Side chains at the interface of a ThiS minibinder

The starting design is an 88-residue minibinder that rests its first and fourth helices against the strands and loops of its target, the sulfur carrier protein ThiS from Veillonella. All structures and binding effects described here are computed, not measured.

Target sequence: MDLIVNGEPKQVSNEQLHLVLNELGYTGKHFVVELNGEILSKETYTTTKLTAADRLEIVSFVGGG

Starting binder: MSAEMTEKVLEVFVDVTILLMKMKREGRLDVEKAVREVAKEYGLSEDITKVFIEVFKEYLERNGGRIRAATIKEAERLLFRKVEELLQ

Computed backbone of the complex, before any changes:
């Protein structure tokens, strides 16, 4: 499945968001996910199904910098 | 600032961001209400809570009422600078 992640084409083997986040290396709890221009609630990560060409913007936070 | 406080501030920041988006989708966006609700959950002091309110209000003003992943990191940087100044 081909996605656009942070402005780059990425090929992933999963279609559920939480599995894709893990596949891309996002495993903590200090990040936000924007899907097609909408920031998602954390409780939707396990029920959100991605489709080809979906746009993910993922921002990790580390505290000050 | 201690690692424990840093973790708490990050958790609040992320939770406020998500709550504001939920409120916006529901047509009930209210920065102060969102911040105070999350800050109460985490036990943040009133002084730090006011910093969160200030930062998120300023961020939304600068961004036309929109919350975007691409721009929200600047709010996180400003927030930590202000919290560190407050605690010194």
């Amino acid at each position: 499945m081909d996605l656009i992640v942070n402005g780059e084409p990425k090929q992933v083997s999963n279609e559920q968001l939480h599995l894709v986040l893990n596949e891309l290396g996002y495993t903590g709890k200090h990040f936000v996910v924007e899907l097609n221009g909408e920031i998602l609630s954390k409780e939707t990560y396990t029920t959100t199904k991605l489709t080809a060409a979906d746009r993910l913007e993922i921002v990790s936070f580390v505290g000050g910098g | 600032m201690s690692a424990e406080m840093t973790e708490k501030v990050l958790e609040v920041f992320v939770d406020v961001t998500i709550l504001l988006m939920k409120m916006k989708r529901e047509g009930r966006l209210d920065v102060e209400k969102a911040v105070r609700e999350v800050a109460k959950e985490y036990g943040l002091s009133e002084d730090i809570t006011k910093v969160f309110i200030e930062v998120f209000k300023e961020y939304l003003e600068r961004n036309g009422g929109r919350i975007r992943a691409a721009t929200i990191k600047e709010a996180e940087r400003l927030l930590f600078r202000k919290v560190e100044e407050l605690l010194q």

Binder residues Leu10, Phe13, Val14, Ile72, Lys73 and Glu76 gather around target Phe61. Farther out, the binder forms salt bridges with target Lys29, Glu34, Glu38 and Lys42. This design is the current lead until a mutant outranks it.

Binder Glu11 pairs with target Lys29, while Glu76 touches target Phe61 and hydrogen-bonds to the Gly63 backbone. Does E11D with E76L make a better binder?

Prediction: No, it is about the same. Asp11 keeps the salt bridge and bonds to target His30, while Leu76 holds Phe61 but loses the backbone bond. Gains and losses may cancel.

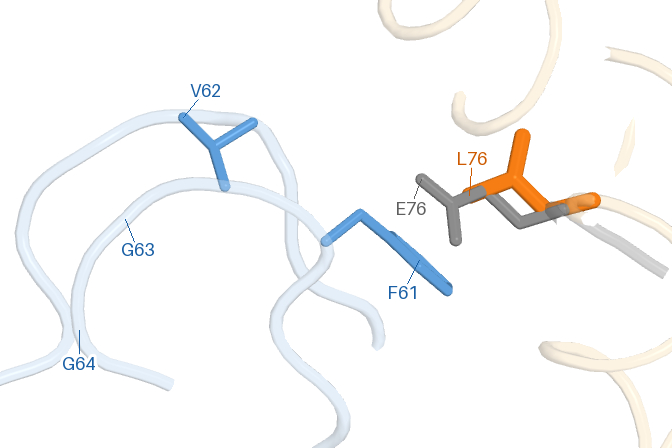
E76L, old side chain gray and new orange, with target Phe61 through Gly64 in blue. Each close-up shows one of several predicted models, with close polar atoms joined by dashes; the text goes by what most predictions agree on, which may be fewer bonds.

Binder Glu7 engages target Lys29 and His30, and Phe13 leans on target Phe61. Would you expect E7L with F13V to destabilise the complex?

Prediction: No, stability likely stays level. Leu7 gives up the polar links, but Val13 still reaches Phe61, and new contacts with target Glu34 may compensate.

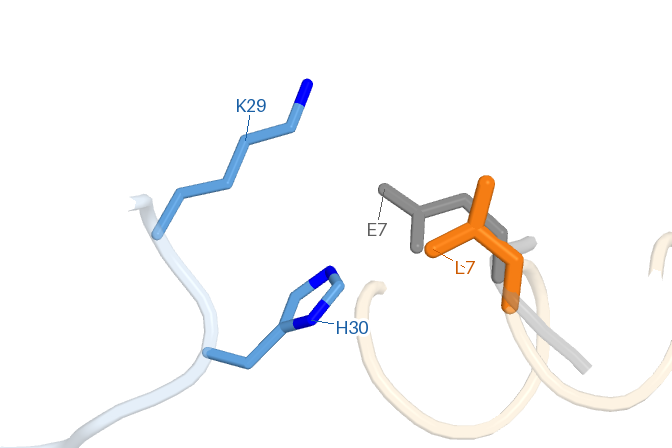
E7L beside target Lys29 and His30.

Binder Phe80 lies against target Gly63 and Gly64. With F80L, does the binder become less sticky?

Prediction: Yes, it is expected to be less sticky. No reliable pose emerges, but branched leucine may fit poorly against the backbone that glycines leave exposed.

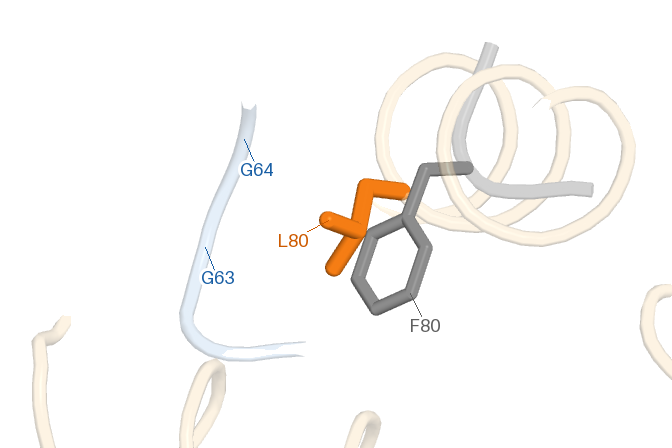
F80L beside target Gly63 and Gly64.

Binder Glu7 reaches target Lys29 and His30, and Phe80 covers the target's glycines. True or false: E7D with F80M would boost affinity.

Prediction: True, predicted affinity rises, and this mutant becomes the current lead. Asp7 keeps the His30 bond, Met80 only grazes Gly64, and the backbone of binder Ala69 bonds to target Glu34. These contacts do not clearly explain the gain, and neither replacement can take sole credit.

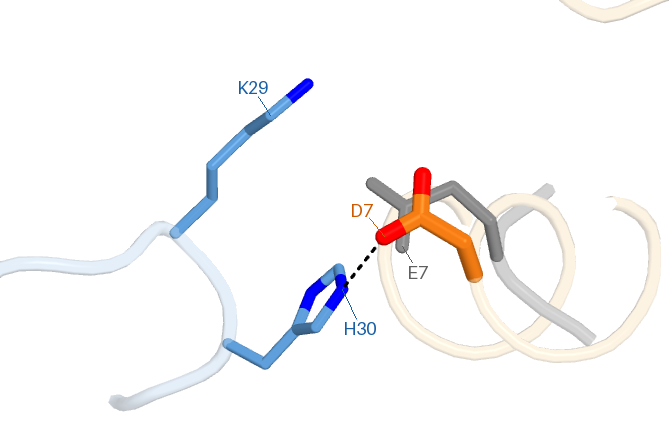
E7D beside target Lys29 and His30.

In the current lead, Glu11 rests against target His30. Should E11D be avoided?

Prediction: Not necessarily; it looks neutral. Asp11 links to target Lys29 and His30 while binder Asp7 loses its His30 bond, suggesting an even trade.

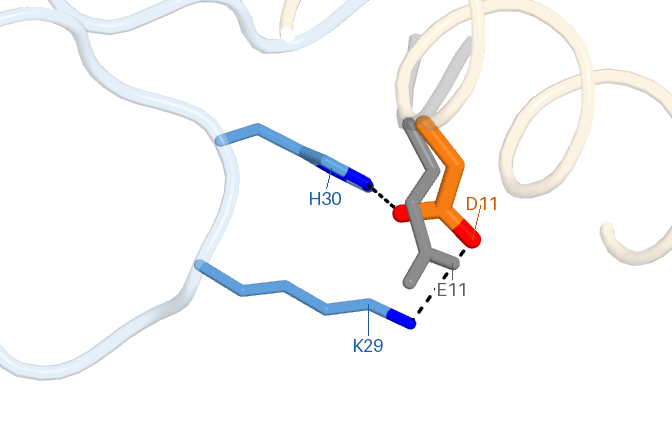
E11D beside target Lys29 and His30.

Binder Ile72 touches target Phe61, and Met80 skims target Gly64. Does I72F with M80L improve the binder?

Prediction: No, it makes it worse, with no dependable pose. A ring at position 72 may crowd Phe61, though leucine at 80 has already fared poorly alone.

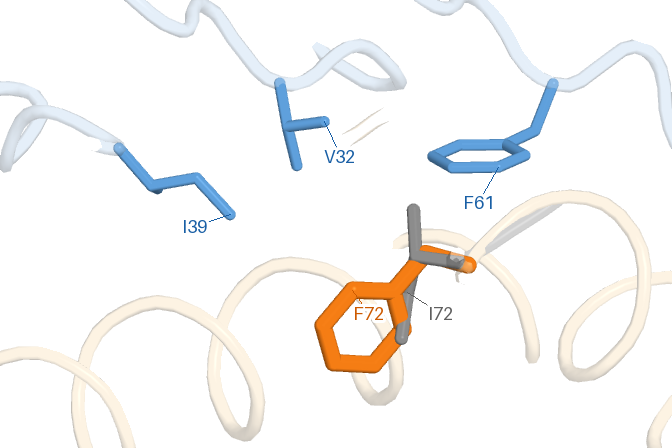
I72F laid onto the earlier design's pose, with target Val32, Ile39 and Phe61.

Binder Lys73 lies across target Val59 and Phe61, and Glu76 also meets that ring. Would you expect K73S with E76L to destabilise the complex?

Prediction: Yes, likely by a lot, and the binder's placement becomes uncertain. Serine is probably too short to replace lysine's long hydrocarbon stem. E76L was tolerated in another pairing, but its share here is unknown.

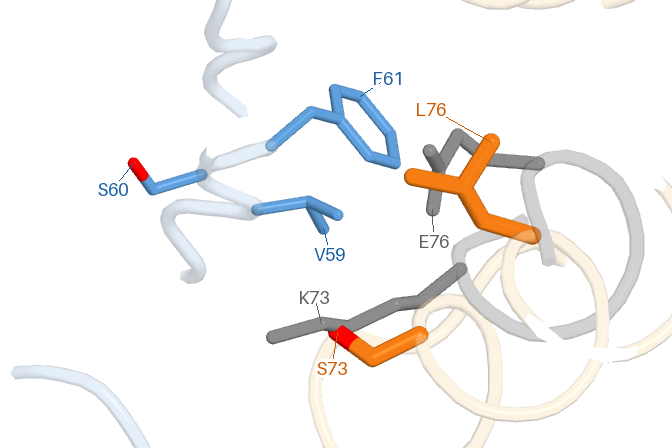
K73S and E76L with target Val59, Ser60 and Phe61.

Binder Met80 makes only glancing contact with target Gly64. Is the M80Q mutant less sticky?

Prediction: Yes, modelled binding is far weaker, with no trustworthy pose. Glutamine is similar in length but polar, so this position seems to need hydrophobic character, perhaps partly for the binder's own packing.

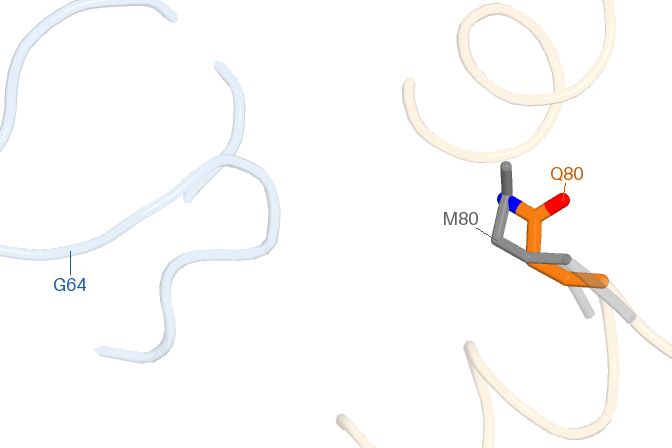
M80Q beside target Gly64.

Binder Arg81, on the fourth helix, has no lasting contact with the target. True or false: R81K would raise affinity.

Prediction: False; computed affinity stays level. Lysine keeps the charge and likewise finds no regular partner on the target.

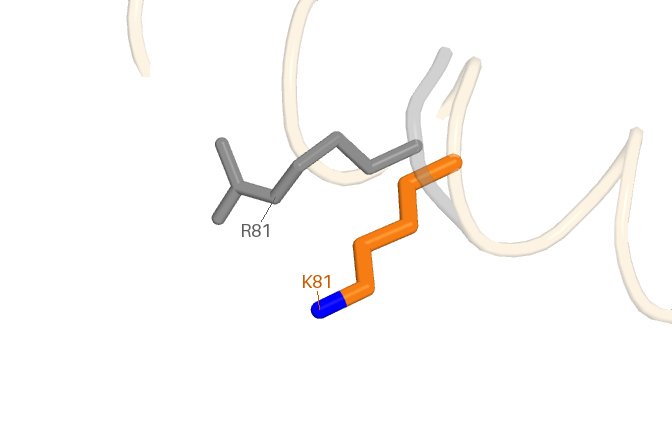
R81K, with no target residue close enough to draw.

Binder Leu10 nestles against target His30 and Phe61, and Ile18 against target Ser41 and Lys42. Should L10M with I18L be avoided?

Prediction: Yes, predicted binding drops. Met10 only brushes target Phe61 and Gly63, Leu18 keeps just Lys42, and the salt bridge to target Glu38 disappears. Both replacements stay hydrophobic, so shape probably matters.

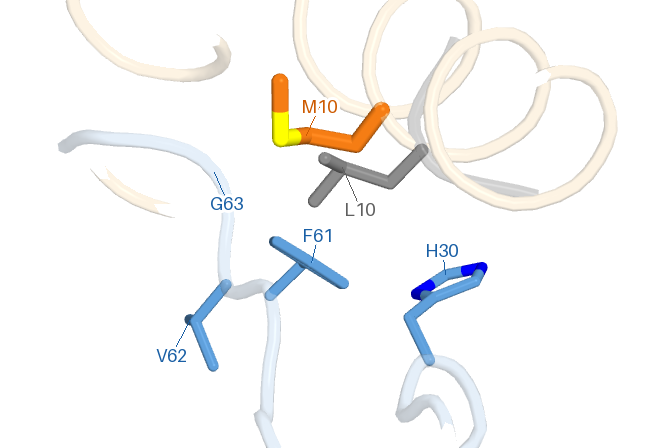
L10M with target His30, Phe61, Val62 and Gly63.

Binder Arg25 lies along target Glu38 and forms a salt bridge with it. Does R25P make a better binder?

Prediction: No, a worse one. Pro25 loses touch with the target, and binder Arg68 loses its bridge to target Glu34. Proline removes the charge and may also distort the first helix.

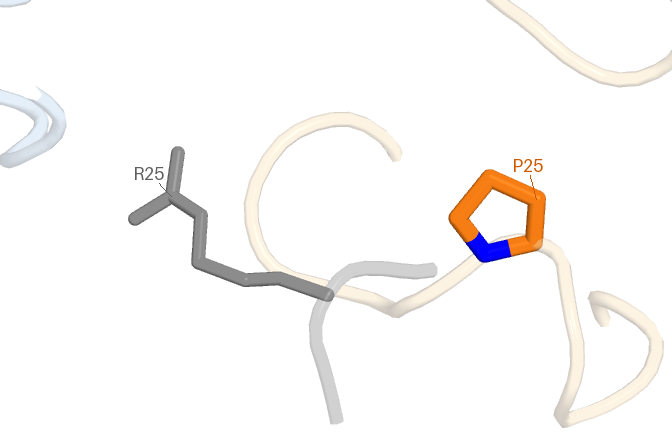
R25P, with the old binder laid onto the new pose and no target residue near enough to draw.

Binder Ile72 sits against target Phe61, while Met80 hardly reaches target Gly64. Would you expect I72L with M80F to destabilise the complex?

Prediction: No, it is likely much more stable, and this mutant becomes the current lead. Leu72 keeps Phe61, Phe80 covers target Gly63 and Gly64, and binder Glu76 bonds to the backbone of target Val62 and Gly63. Together, the replacements may seat this loop more snugly.

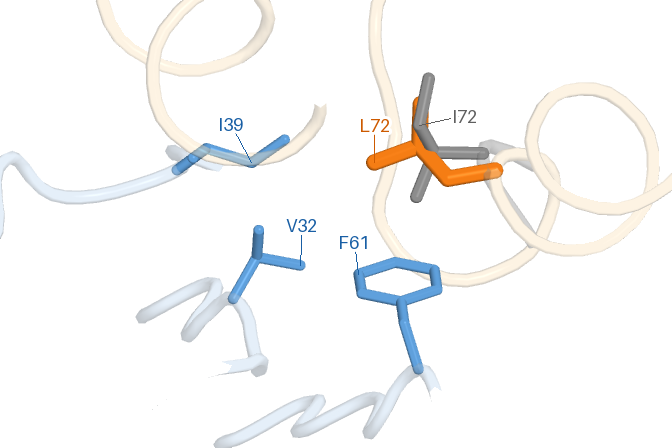
I72L with target Val32, Ile39 and Phe61.

Binder Asp7 now links to target Lys29 and His30, and Phe13 flanks target Phe61. With D7W and F13G, does the binder lose stickiness?

Prediction: Yes, a large loss is expected, and no convincing pose is found. Position 7 loses its charge, while glycine probably leaves a cavity and loosens the helix. Either replacement could be responsible.

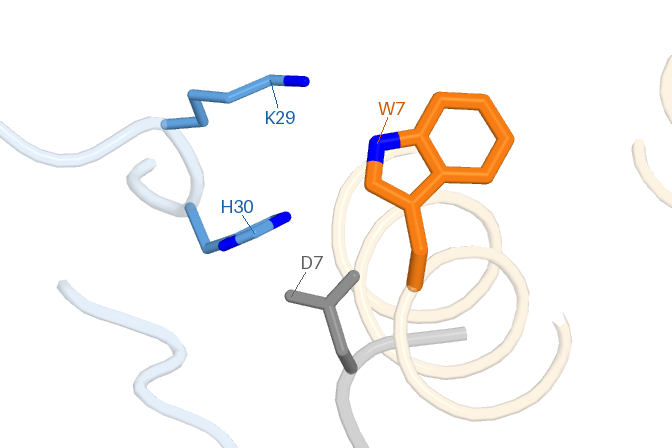
D7W beside target Lys29 and His30.

Binder Phe80 covers target Gly63 and Gly64, while Glu84 has no consistent target partner. True or false: F80Y with E84Y would boost affinity.

Prediction: False; predicted affinity falls. Tyr80 still covers the glycines and Tyr84 stays unengaged. Binder Arg77 now touches target Gly65, but Glu76 loses its bond to target Val62, hinting at a less favorable loop position.

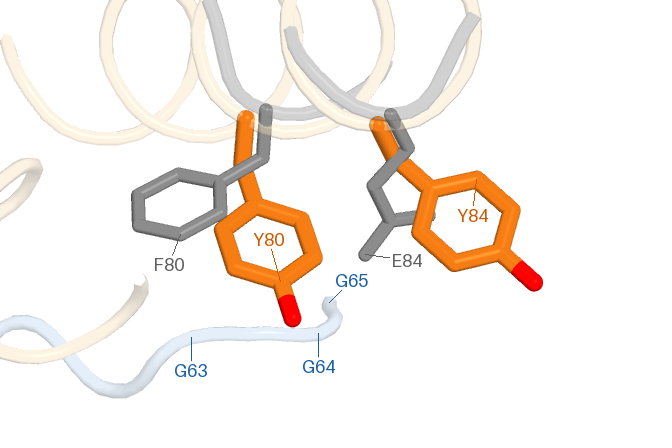
F80Y and E84Y with target Gly63, Gly64 and Gly65.

Binder Leu72 and Lys73 both meet target Phe61, and the lysine also contacts target Val59 and the Ser60 backbone. Should L72F with K73R be avoided?

Prediction: Yes, computed binding drops sharply, leaving the pose unresolved. Both mutants with Phe72 fare badly, which fits crowding, although neither tests it alone.

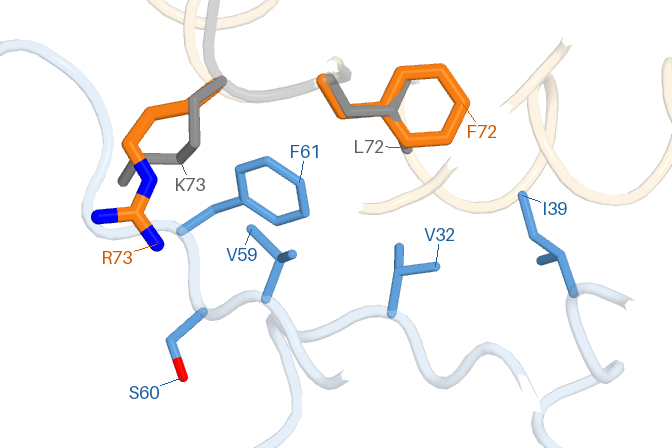
L72F and K73R with target Val32, Ile39, Val59, Ser60 and Phe61.

Binder Met21 rests on target Ile39. Does M21A improve the binder?

Prediction: Yes, greatly, and this mutant becomes the current lead. Ala21 still touches Ile39, and binder Leu72 now reaches target Val32. Small, helix-friendly alanine may let the surfaces settle closer.

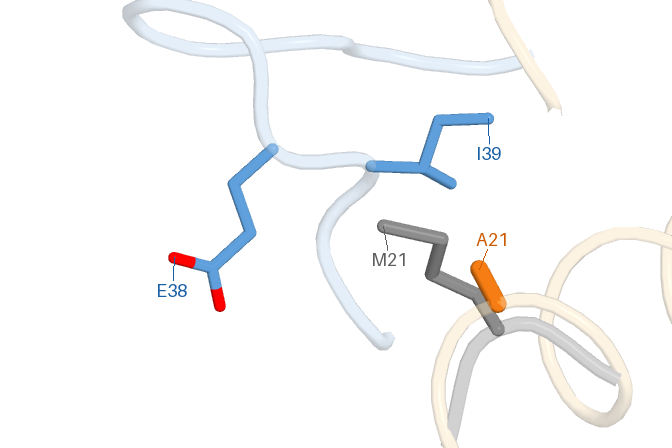
M21A beside target Glu38 and Ile39.

Binder Phe80 still lies over target Gly63 and Gly64. Would you expect F80M to destabilise this complex?

Prediction: No, stability is likely about the same, and the current lead keeps Phe80. Met80 makes no persistent target contact, and binder Glu76 loses its backbone bonds, so these seem dispensable here. That hints, in a different background, that E7D and I72L mattered in their earlier pairings.

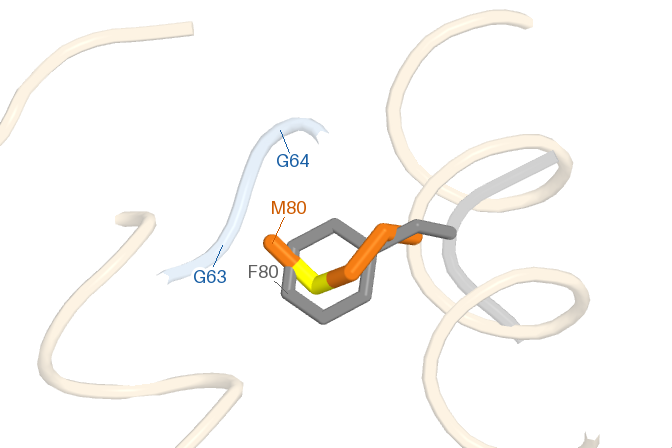
F80M beside target Gly63 and Gly64.

Binder Val14 sits among target His30, Val32 and Phe61, while Thr17 lightly touches target Val32 and Ile39. Does V14I with T17W leave the binder less sticky?

Prediction: Yes, it is modelled as far less sticky. Ile14 keeps the same partners, Trp17 finds no stable ones, and binder Glu11 and Ala69 lose packing against target His30 and Glu57, respectively. Added bulk may hold the surfaces apart, though the replacements are not tested separately.

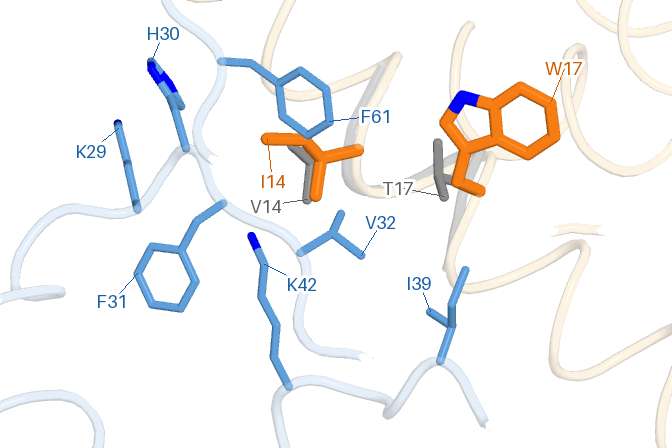
V14I and T17W with nearby target residues, including His30, Val32, Ile39 and Phe61.

The best design overall carries E7D, M21A and I72L, with position 80 back at phenylalanine. It is predicted to bind far better than the start, and its interface is modelled with confidence.

Final binder: MSAEMTDKVLEVFVDVTILLAKMKREGRLDVEKAVREVAKEYGLSEDITKVFIEVFKEYLERNGGRIRAATLKEAERLLFRKVEELLQ

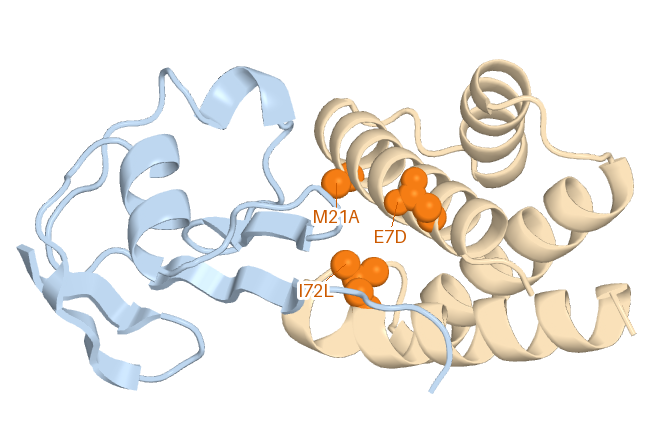
The final complex, target pale blue and binder pale orange, with side chains that differ from the start as orange spheres.

The predictions favor a close-fitting hydrophobic cradle for target Phe61, built from binder Leu10, Phe13, Val14 and Leu72 and the stems of Lys73 and Glu76. They prefer a small alanine at binder position 21, facing target Ile39, and phenylalanine or methionine at 80, near the target's glycine tail. Around the rim, the favored design keeps Ile18 against target Ser41 and Lys42, places acidic residues at 7 and 11 opposite target Lys29, and pairs Arg25 and Arg68 with target Glu38 and Glu34.

On the binder, the predictions argue against leucine or glutamine at 80 and proline at 25. Less certainly, because the replacements came in pairs, they also disfavor large rings at 17 or 72 and cutting back to glycine at 13 or serine at 73.